# Minibinder mutations against an ASCH domain-containing protein

The target is an ASCH domain-containing protein from Actinomycetes.

Target sequence: MRAACSHARRSYDRHMTTTPEPDLPPVEFAFPGPLRDQLVAAIASGEKTSTSSLLIQYDADDEELPVVGSRGSVIDSDGRPVLVVETTYVEVARLADVPLAHAVDEGEGFTTVAEWRAGHEGFWGSAEVLAELPDGFALDDDTEIVLERFRVVDGRA

Starting binder: LEGLSPKEREKEIRYMKNPKQFLLMREAFLDLADRFRKGEGGKPLGPELVRVLRQLHEIYHALVAAGGKFTDEIHEAYQPVLKEVRRMSRRV

In silico complex, binder last:
Amino acid sequence: MRAACSHARRSYDRHMTTTPEPDLPPVEFAFPGPLRDQLVAAIASGEKTSTSSLLIQYDADDEELPVVGSRGSVIDSDGRPVLVVETTYVEVARLADVPLAHAVDEGEGFTTVAEWRAGHEGFWGSAEVLAELPDGFALDDDTEIVLERFRVVDGRA
Amino acid sequence: LEGLSPKEREKEIRYMKNPKQFLLMREAFLDLADRFRKGEGGKPLGPELVRVLRQLHEIYHALVAAGGKFTDEIHEAYQPVLKEVRRMSRRV
């Protein structure tokens, strides 16, 4: 008689996921840490309904721009999905042409485009972000920004 | 802080120009990033991931600026790191 396999049991069988939600692609707002925590909290509160990206960041990975109607799981600083968002608007605009409404809706307390621009130039000029940009890249008025709007899809549809 | 003596700066610069150190830091970063995405290894991994990234970027930059015959290989070896960075930094 061979009974050896019984002690090789897999305890993880009792930990099957109970999450009924579909596997959505992750959506990350800034690097893990205080800024991400701030942005995720602003999304959860409804203060943040817009976000900005450099167009060149999409070109580097041959990635398509966000598509209106697509959904993603927002990832917190612990790597956990905490919210679902749906893209509602996408535009490519010059840095100099970013609208005040977009800047305010970033949910970071900006009241002017100048404040928004200073904050975002600080982020895009950080060592971590510059590392992934081409050598000689410089922000200027003609730099192309992806303007994205979204809503939280947390049973409030 | 700019608290390093001239000798300490020379040592730090030489350390930052070491291809072996670059490869070690790259593997450390990629391992942390993989564990972060999978929720493995306890929390919080986020701050450590960013700290390792900053060190790795400084080493990478110093190696590329030195302009040796391995510059193309260093750039190519850095691409997986850059892909992780672009994913995390995409939206603000």

All structures and binding effects here are computed rather than measured.

## 1. Met88 and Val92

Consider glutamate in place of the binder's Met88 and leucine in place of Val92. Relative to the template (the best design so far, here the starting binder), predicted affinity is sharply lowered.

In the template, Met88 in helix 4 rests against target Phe31 and Pro32, while the terminal Val92 touches target His120 and Phe123 and hydrogen-bonds through its backbone to target Lys48, Thr51 and Ser52. The variant cannot be placed reliably. A charge on a nonpolar patch, crowding at the terminus, or both could be responsible.

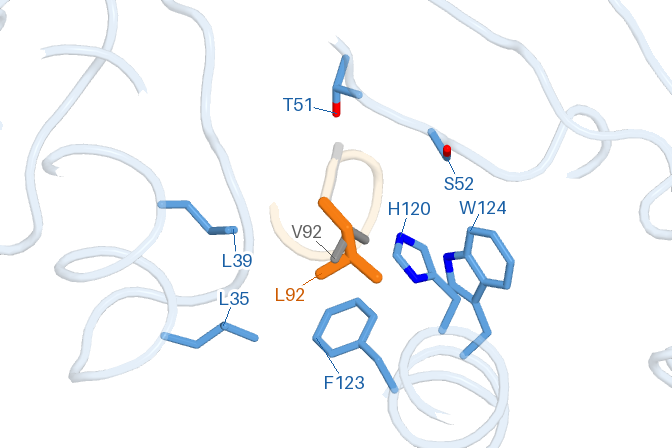
Leucine (orange) in place of Val92 (gray), with target residues in blue, including Thr51, His120 and Phe123. Here and below, any dashes link polar atoms that lie close in one sampled model; some don't hold up in repeat predictions, and the text doesn't count them.

## 2. Gly39

Swapping in glutamate in place of Gly39 is expected to strengthen binding. Glycine at this helix 2 position has no lasting contact, whereas glutamate reaches target Pro34. The binder shifts, bringing its Met25 onto target Ala131 and Glu132 and taking its Phe36 off the target's Ser77–Gly79 loop, so the benefit may be partly indirect. This variant becomes the template.

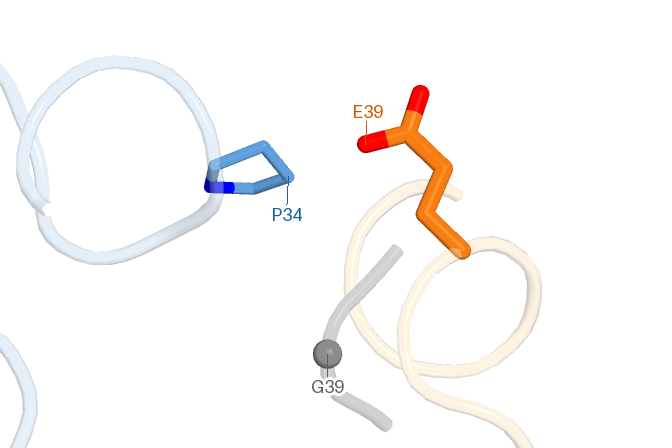
Glutamate in place of Gly39 beside target Pro34, with the old binder overlaid on the new pose.

## 3. Glu48

When introduced into the template, glutamine in place of Glu48 severely impairs predicted binding. Glu48, in helix 3, lies against target Pro32 and forms a salt bridge with target Arg36, despite the like charge of target Glu28 nearby. Glutamine holds no steady contact and the binder moves, suggesting that a foothold here helps set its orientation.

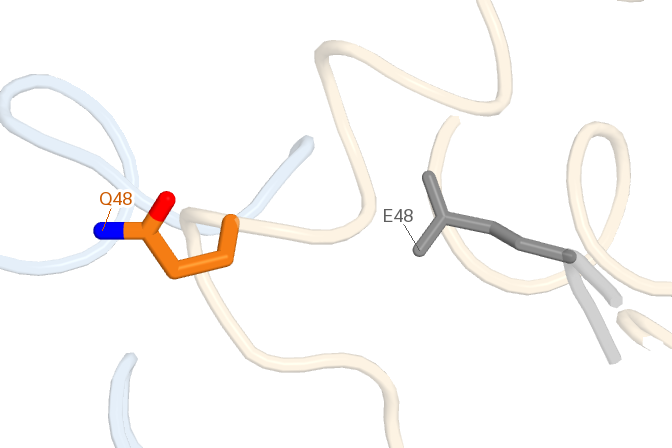
Glutamine in place of Glu48, with the old binder overlaid on the new pose and no target residue near enough to draw.

## 4. Leu32

The variant with serine in place of Leu32 has modelled binding on par with the template's. Helix 2 trades nonpolar contact with target Phe31 for a hydrogen bond to target Glu128, and the two may roughly offset. The template stays.

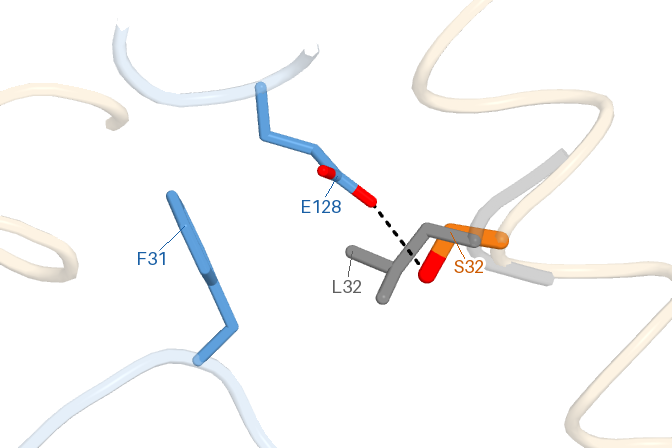
Serine in place of Leu32, with target Phe31 and Glu128.

## 5. Glu40 and Gly46

Consider glutamine in place of Glu40 and serine in place of Gly46. Predicted affinity is raised, and both mutations carry forward.

Glu40, in helix 2, sits near the negative charge of target Asp37. Neutral glutamine presumably relieves that repulsion, and it leans on target Pro34. In the following loop, Ser46 meets target Pro32, where glycine only grazed target Ser77. Either mutation could supply the gain.

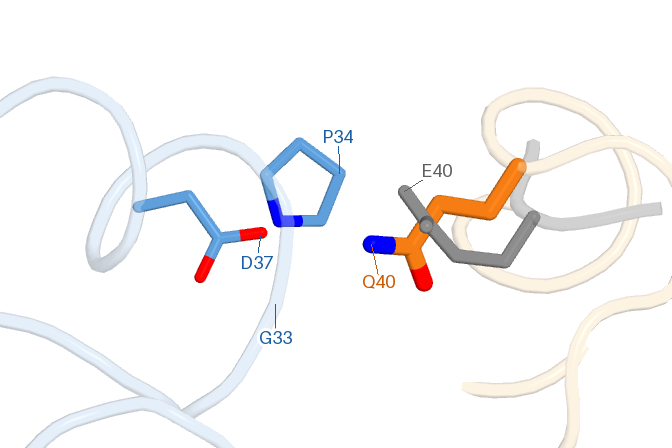
Glutamine in place of Glu40, with target Gly33, Pro34 and Asp37.

## 6. Gln40 and Ser89

Swapping in asparagine in place of both Gln40 and Ser89 is predicted to weaken binding. The shorter Asn40 scarcely reaches target Pro34, and other helix 2 residues lose packing against target Pro34 and Glu128. In helix 4, Asn89 keeps most of serine's contacts and adds target Val129, but loses the side-chain hydrogen bond to target Gln57. Side-chain length may matter at either site.

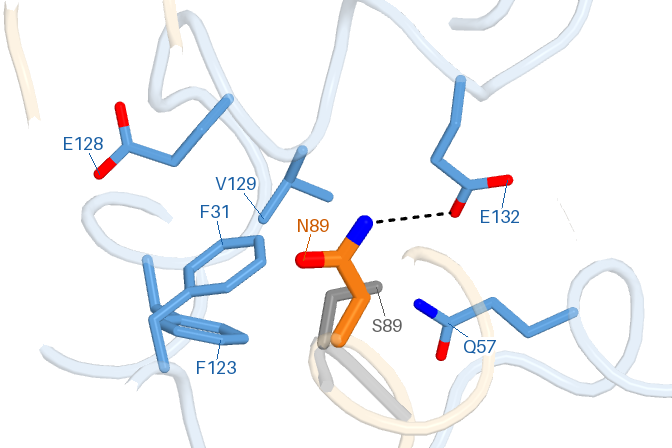
Asparagine in place of Ser89, with target Phe31, Gln57, Val129 and Glu132.

## 7. Phe36 and Arg86

When introduced together, asparagine in place of Phe36 and phenylalanine in place of Arg86 improve computed binding. Both join the template.

In helix 2, Asn36 exchanges packing along target Pro32–Pro34 for a hydrogen bond to the Pro32 backbone, a natural partner for an amide. In helix 4, Phe86 gives up salt bridges to target Asp61 and Glu132 but lies against both and target Ala60. The two contributions cannot be separated here.

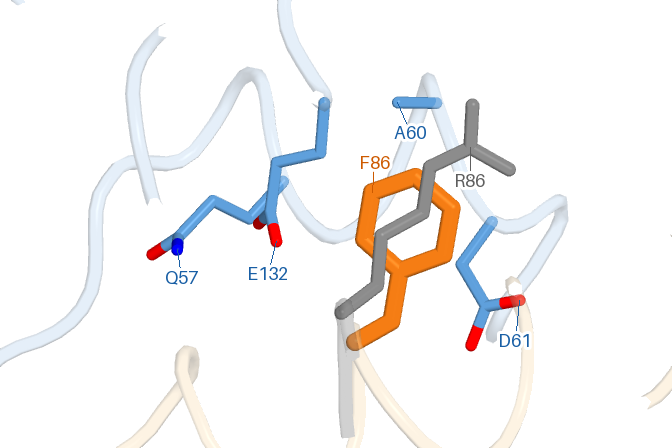
Phenylalanine in place of Arg86, with target Gln57, Ala60, Asp61 and Glu132.

## 8. Glu39

For the variant with alanine in place of Glu39, predicted binding matches the template's. Alanine only brushes target Pro34, so glutamate's fuller contact appears dispensable now, perhaps because the binder's Gln40 also covers that proline. Glu39 stays.

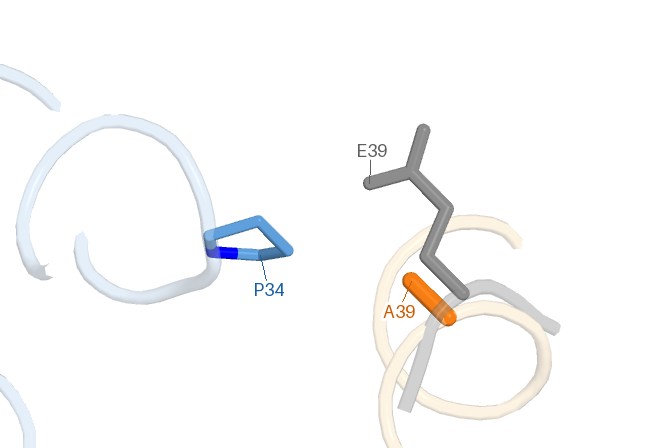
Alanine in place of Glu39, with target Pro34.

## 9. Asn36 and Arg90

Consider arginine in place of Asn36 and proline in place of Arg90. Computed affinity is greatly lowered, and no dependable pose emerges.

In the template, Asn36 bonds to target Pro32, while Arg90 ends helix 4 against target Ser53, Gln57 and Tyr58 and pairs with target Asp61. Proline could distort the backbone leading into the binder's tail, and arginine may be too bulky at position 36.

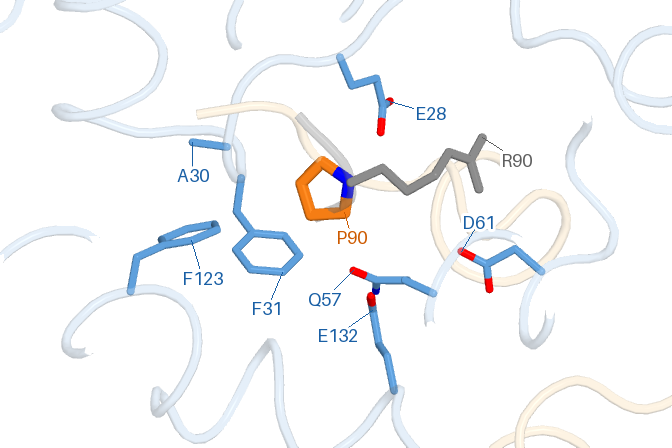
Proline in place of Arg90, with target residues including Phe31, Gln57 and Asp61.

## 10. Lys11

Swapping in arginine in place of Lys11 is expected to leave an equally good binder. From helix 1, both side chains form salt bridges with target Asp59 and Asp62, so either positive group seems to suit this acidic patch. Lys11 stays.

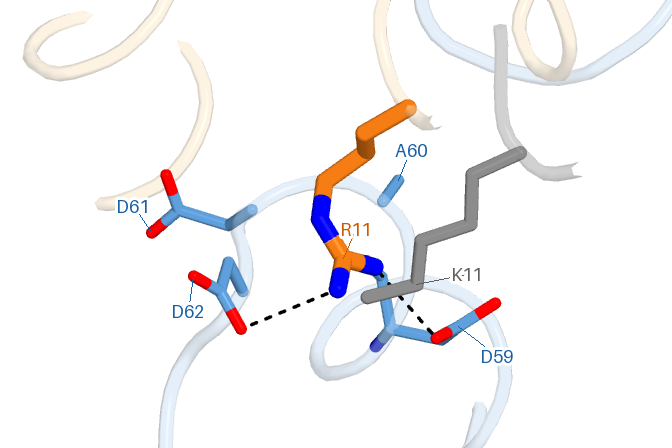
Arginine in place of Lys11, with target Asp59, Ala60, Asp61 and Asp62.

## 11. Glu48 and Lys83

When introduced together, threonine in place of Glu48 and arginine in place of Lys83 have little effect on predicted binding, and neither is kept.

Thr48 loses the salt bridge to target Arg36 but stays on target Pro32 and bonds to the backbone of target Ser77 and Gly79. In helix 4, Arg83 loses lysine's salt bridges to target Asp61 and Glu63. The new bonds may compensate, or the bridges may contribute little.

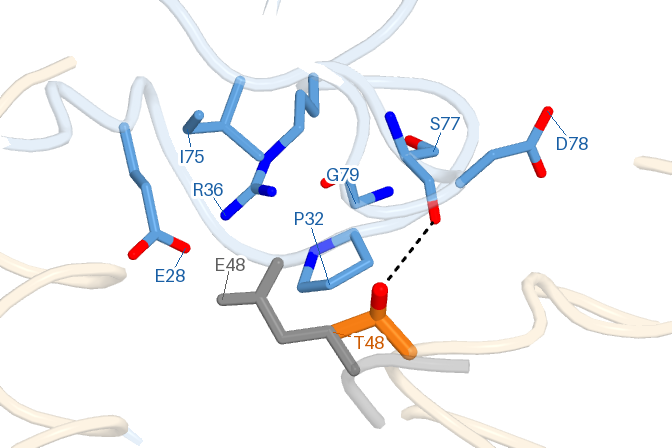
Threonine in place of Glu48, with target Pro32, Arg36, Ser77 and Gly79.

## 12. Arg87

The variant with lysine in place of Arg87 is modelled as binding about as well as the template. Arginine in helix 4 touches target Pro26 and pairs with target Glu28, whereas lysine hardly reaches Glu28. Those contacts therefore seem to add little. Arg87 stays.

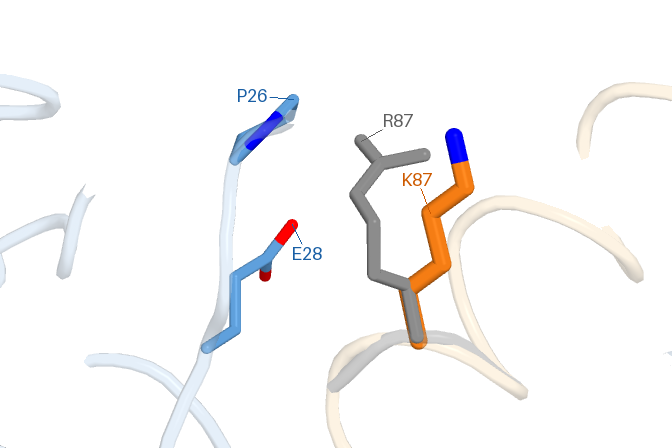
Lysine in place of Arg87, with target Pro26 and Glu28.

## 13. Phe86

Consider asparagine in place of Phe86. Predicted affinity is essentially unchanged. Asparagine still lies against target Asp61 and Glu132, and adds hydrogen bonds to Glu132 and the backbone of target Gln57. This largely polar surface apparently does not require an aromatic ring, though the template keeps Phe86.

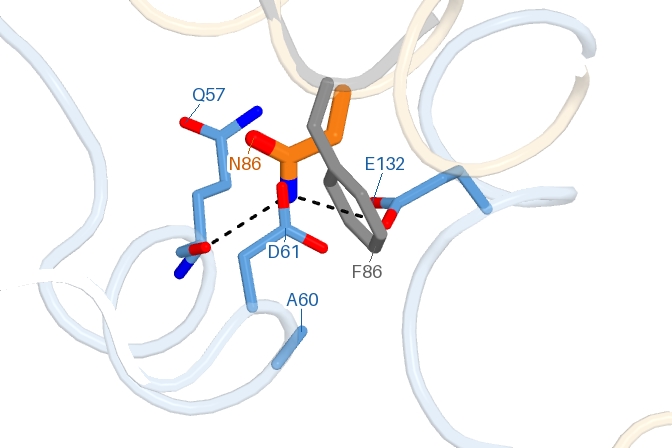
Asparagine in place of Phe86, with target Gln57, Ala60, Asp61 and Glu132.

## 14. Gln21

Swapping in tyrosine in place of Gln21 leaves computed binding about the same. This helix 2 position moves its hydrogen bond from the backbone of target Ala131 to target Asp135. The binder's Lys20 also pairs with Asp135, while its Tyr15 leaves target Ile56 and Asp59. Gains and losses plausibly cancel, and Gln21 stays.

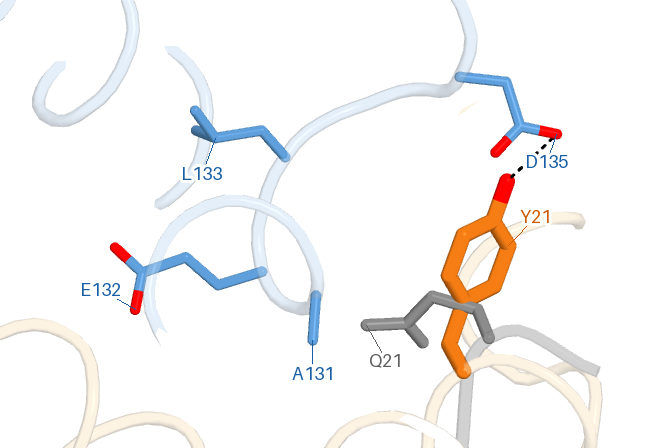
Tyrosine in place of Gln21, with target Ala131, Glu132, Leu133 and Asp135.

## 15. Glu48 and Arg90

When introduced together, isoleucine in place of Glu48 and tyrosine in place of Arg90 make little difference to predicted binding. Neither is kept.

Ile48 rests on target Pro32 and Gly79. Tyr90 stays against target Gln57 and Tyr58 and hydrogen-bonds to target Asp61 instead of forming a salt bridge. Glutamate, threonine and isoleucine at position 48 all touch Pro32 while glutamine does not, suggesting that this packing matters more than charge.

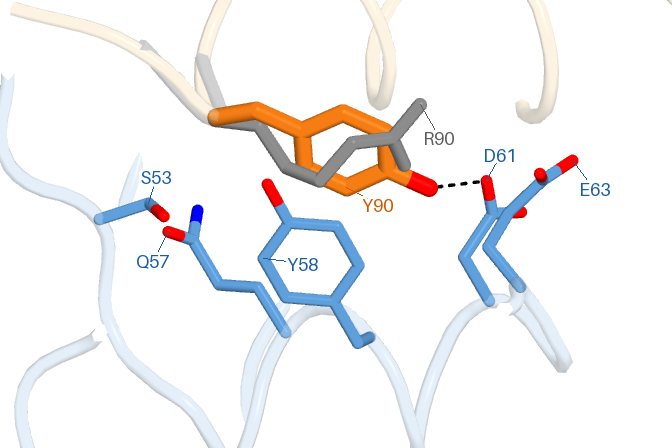
Tyrosine in place of Arg90, with target Ser53, Gln57, Tyr58, Asp61 and Glu63.

## 16. Met88

For the variant with aspartate in place of Met88, predicted binding is far weaker than the template's. Methionine covers target Phe31 and Pro32 and shares a backbone hydrogen bond with target Ala30. The variant has no reliable pose to inspect, but a short, charged side chain probably suits this nonpolar patch poorly. Glutamate alone might likewise account for variant 1.

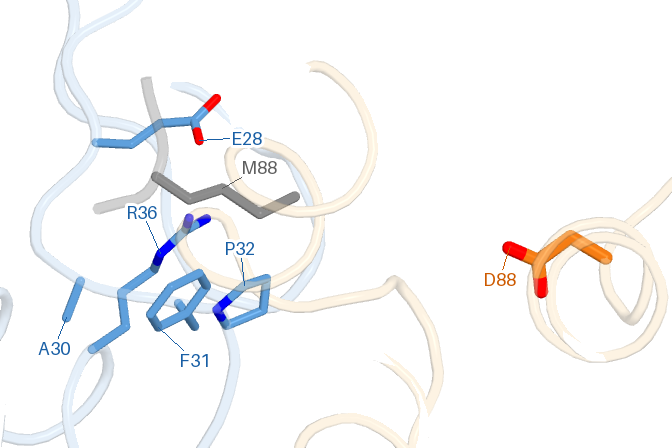
Aspartate in place of Met88, overlaid on the template's pose, with target Ala30, Phe31 and Pro32.

## The final design

The best design is variant 7, predicted to bind far better than the start. It carries Asn36, Glu39, Gln40, Ser46 and Phe86.

Final sequence: LEGLSPKEREKEIRYMKNPKQFLLMREAFLDLADRNRKEQGGKPLSPELVRVLRQLHEIYHALVAAGGKFTDEIHEAYQPVLKEVFRMSRRV

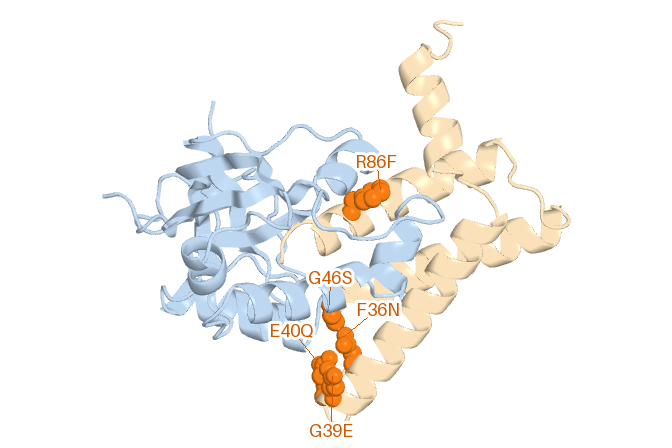
The final complex, with the target pale blue, the binder pale orange and side chains that differ from the start as orange spheres.

## What this target wants

The predictions favor an interface built on binder residues 88–92. Nonpolar Met88 covers target Phe31 and Pro32, Ser89 bonds to target Gln57 and Glu132, Arg91 pairs with target Glu148, and Val92 combines backbone hydrogen bonds with packing against target Phe123 and Trp124.

Around target Pro32–Pro34, they favor the binder's Gln40 with Ser46, a side chain at 39, and a residue at 48 that reaches Pro32. Asn36 is favored alongside phenylalanine or asparagine at 86. Lysine and arginine at 11 suit the target's acidic patch equally.

They disfavor an acidic residue at binder position 88 and glutamine at 48. Leu92, Pro90, Arg36, Asn40 and Asn89 in the binder also warrant caution, although each appears only alongside a second mutation.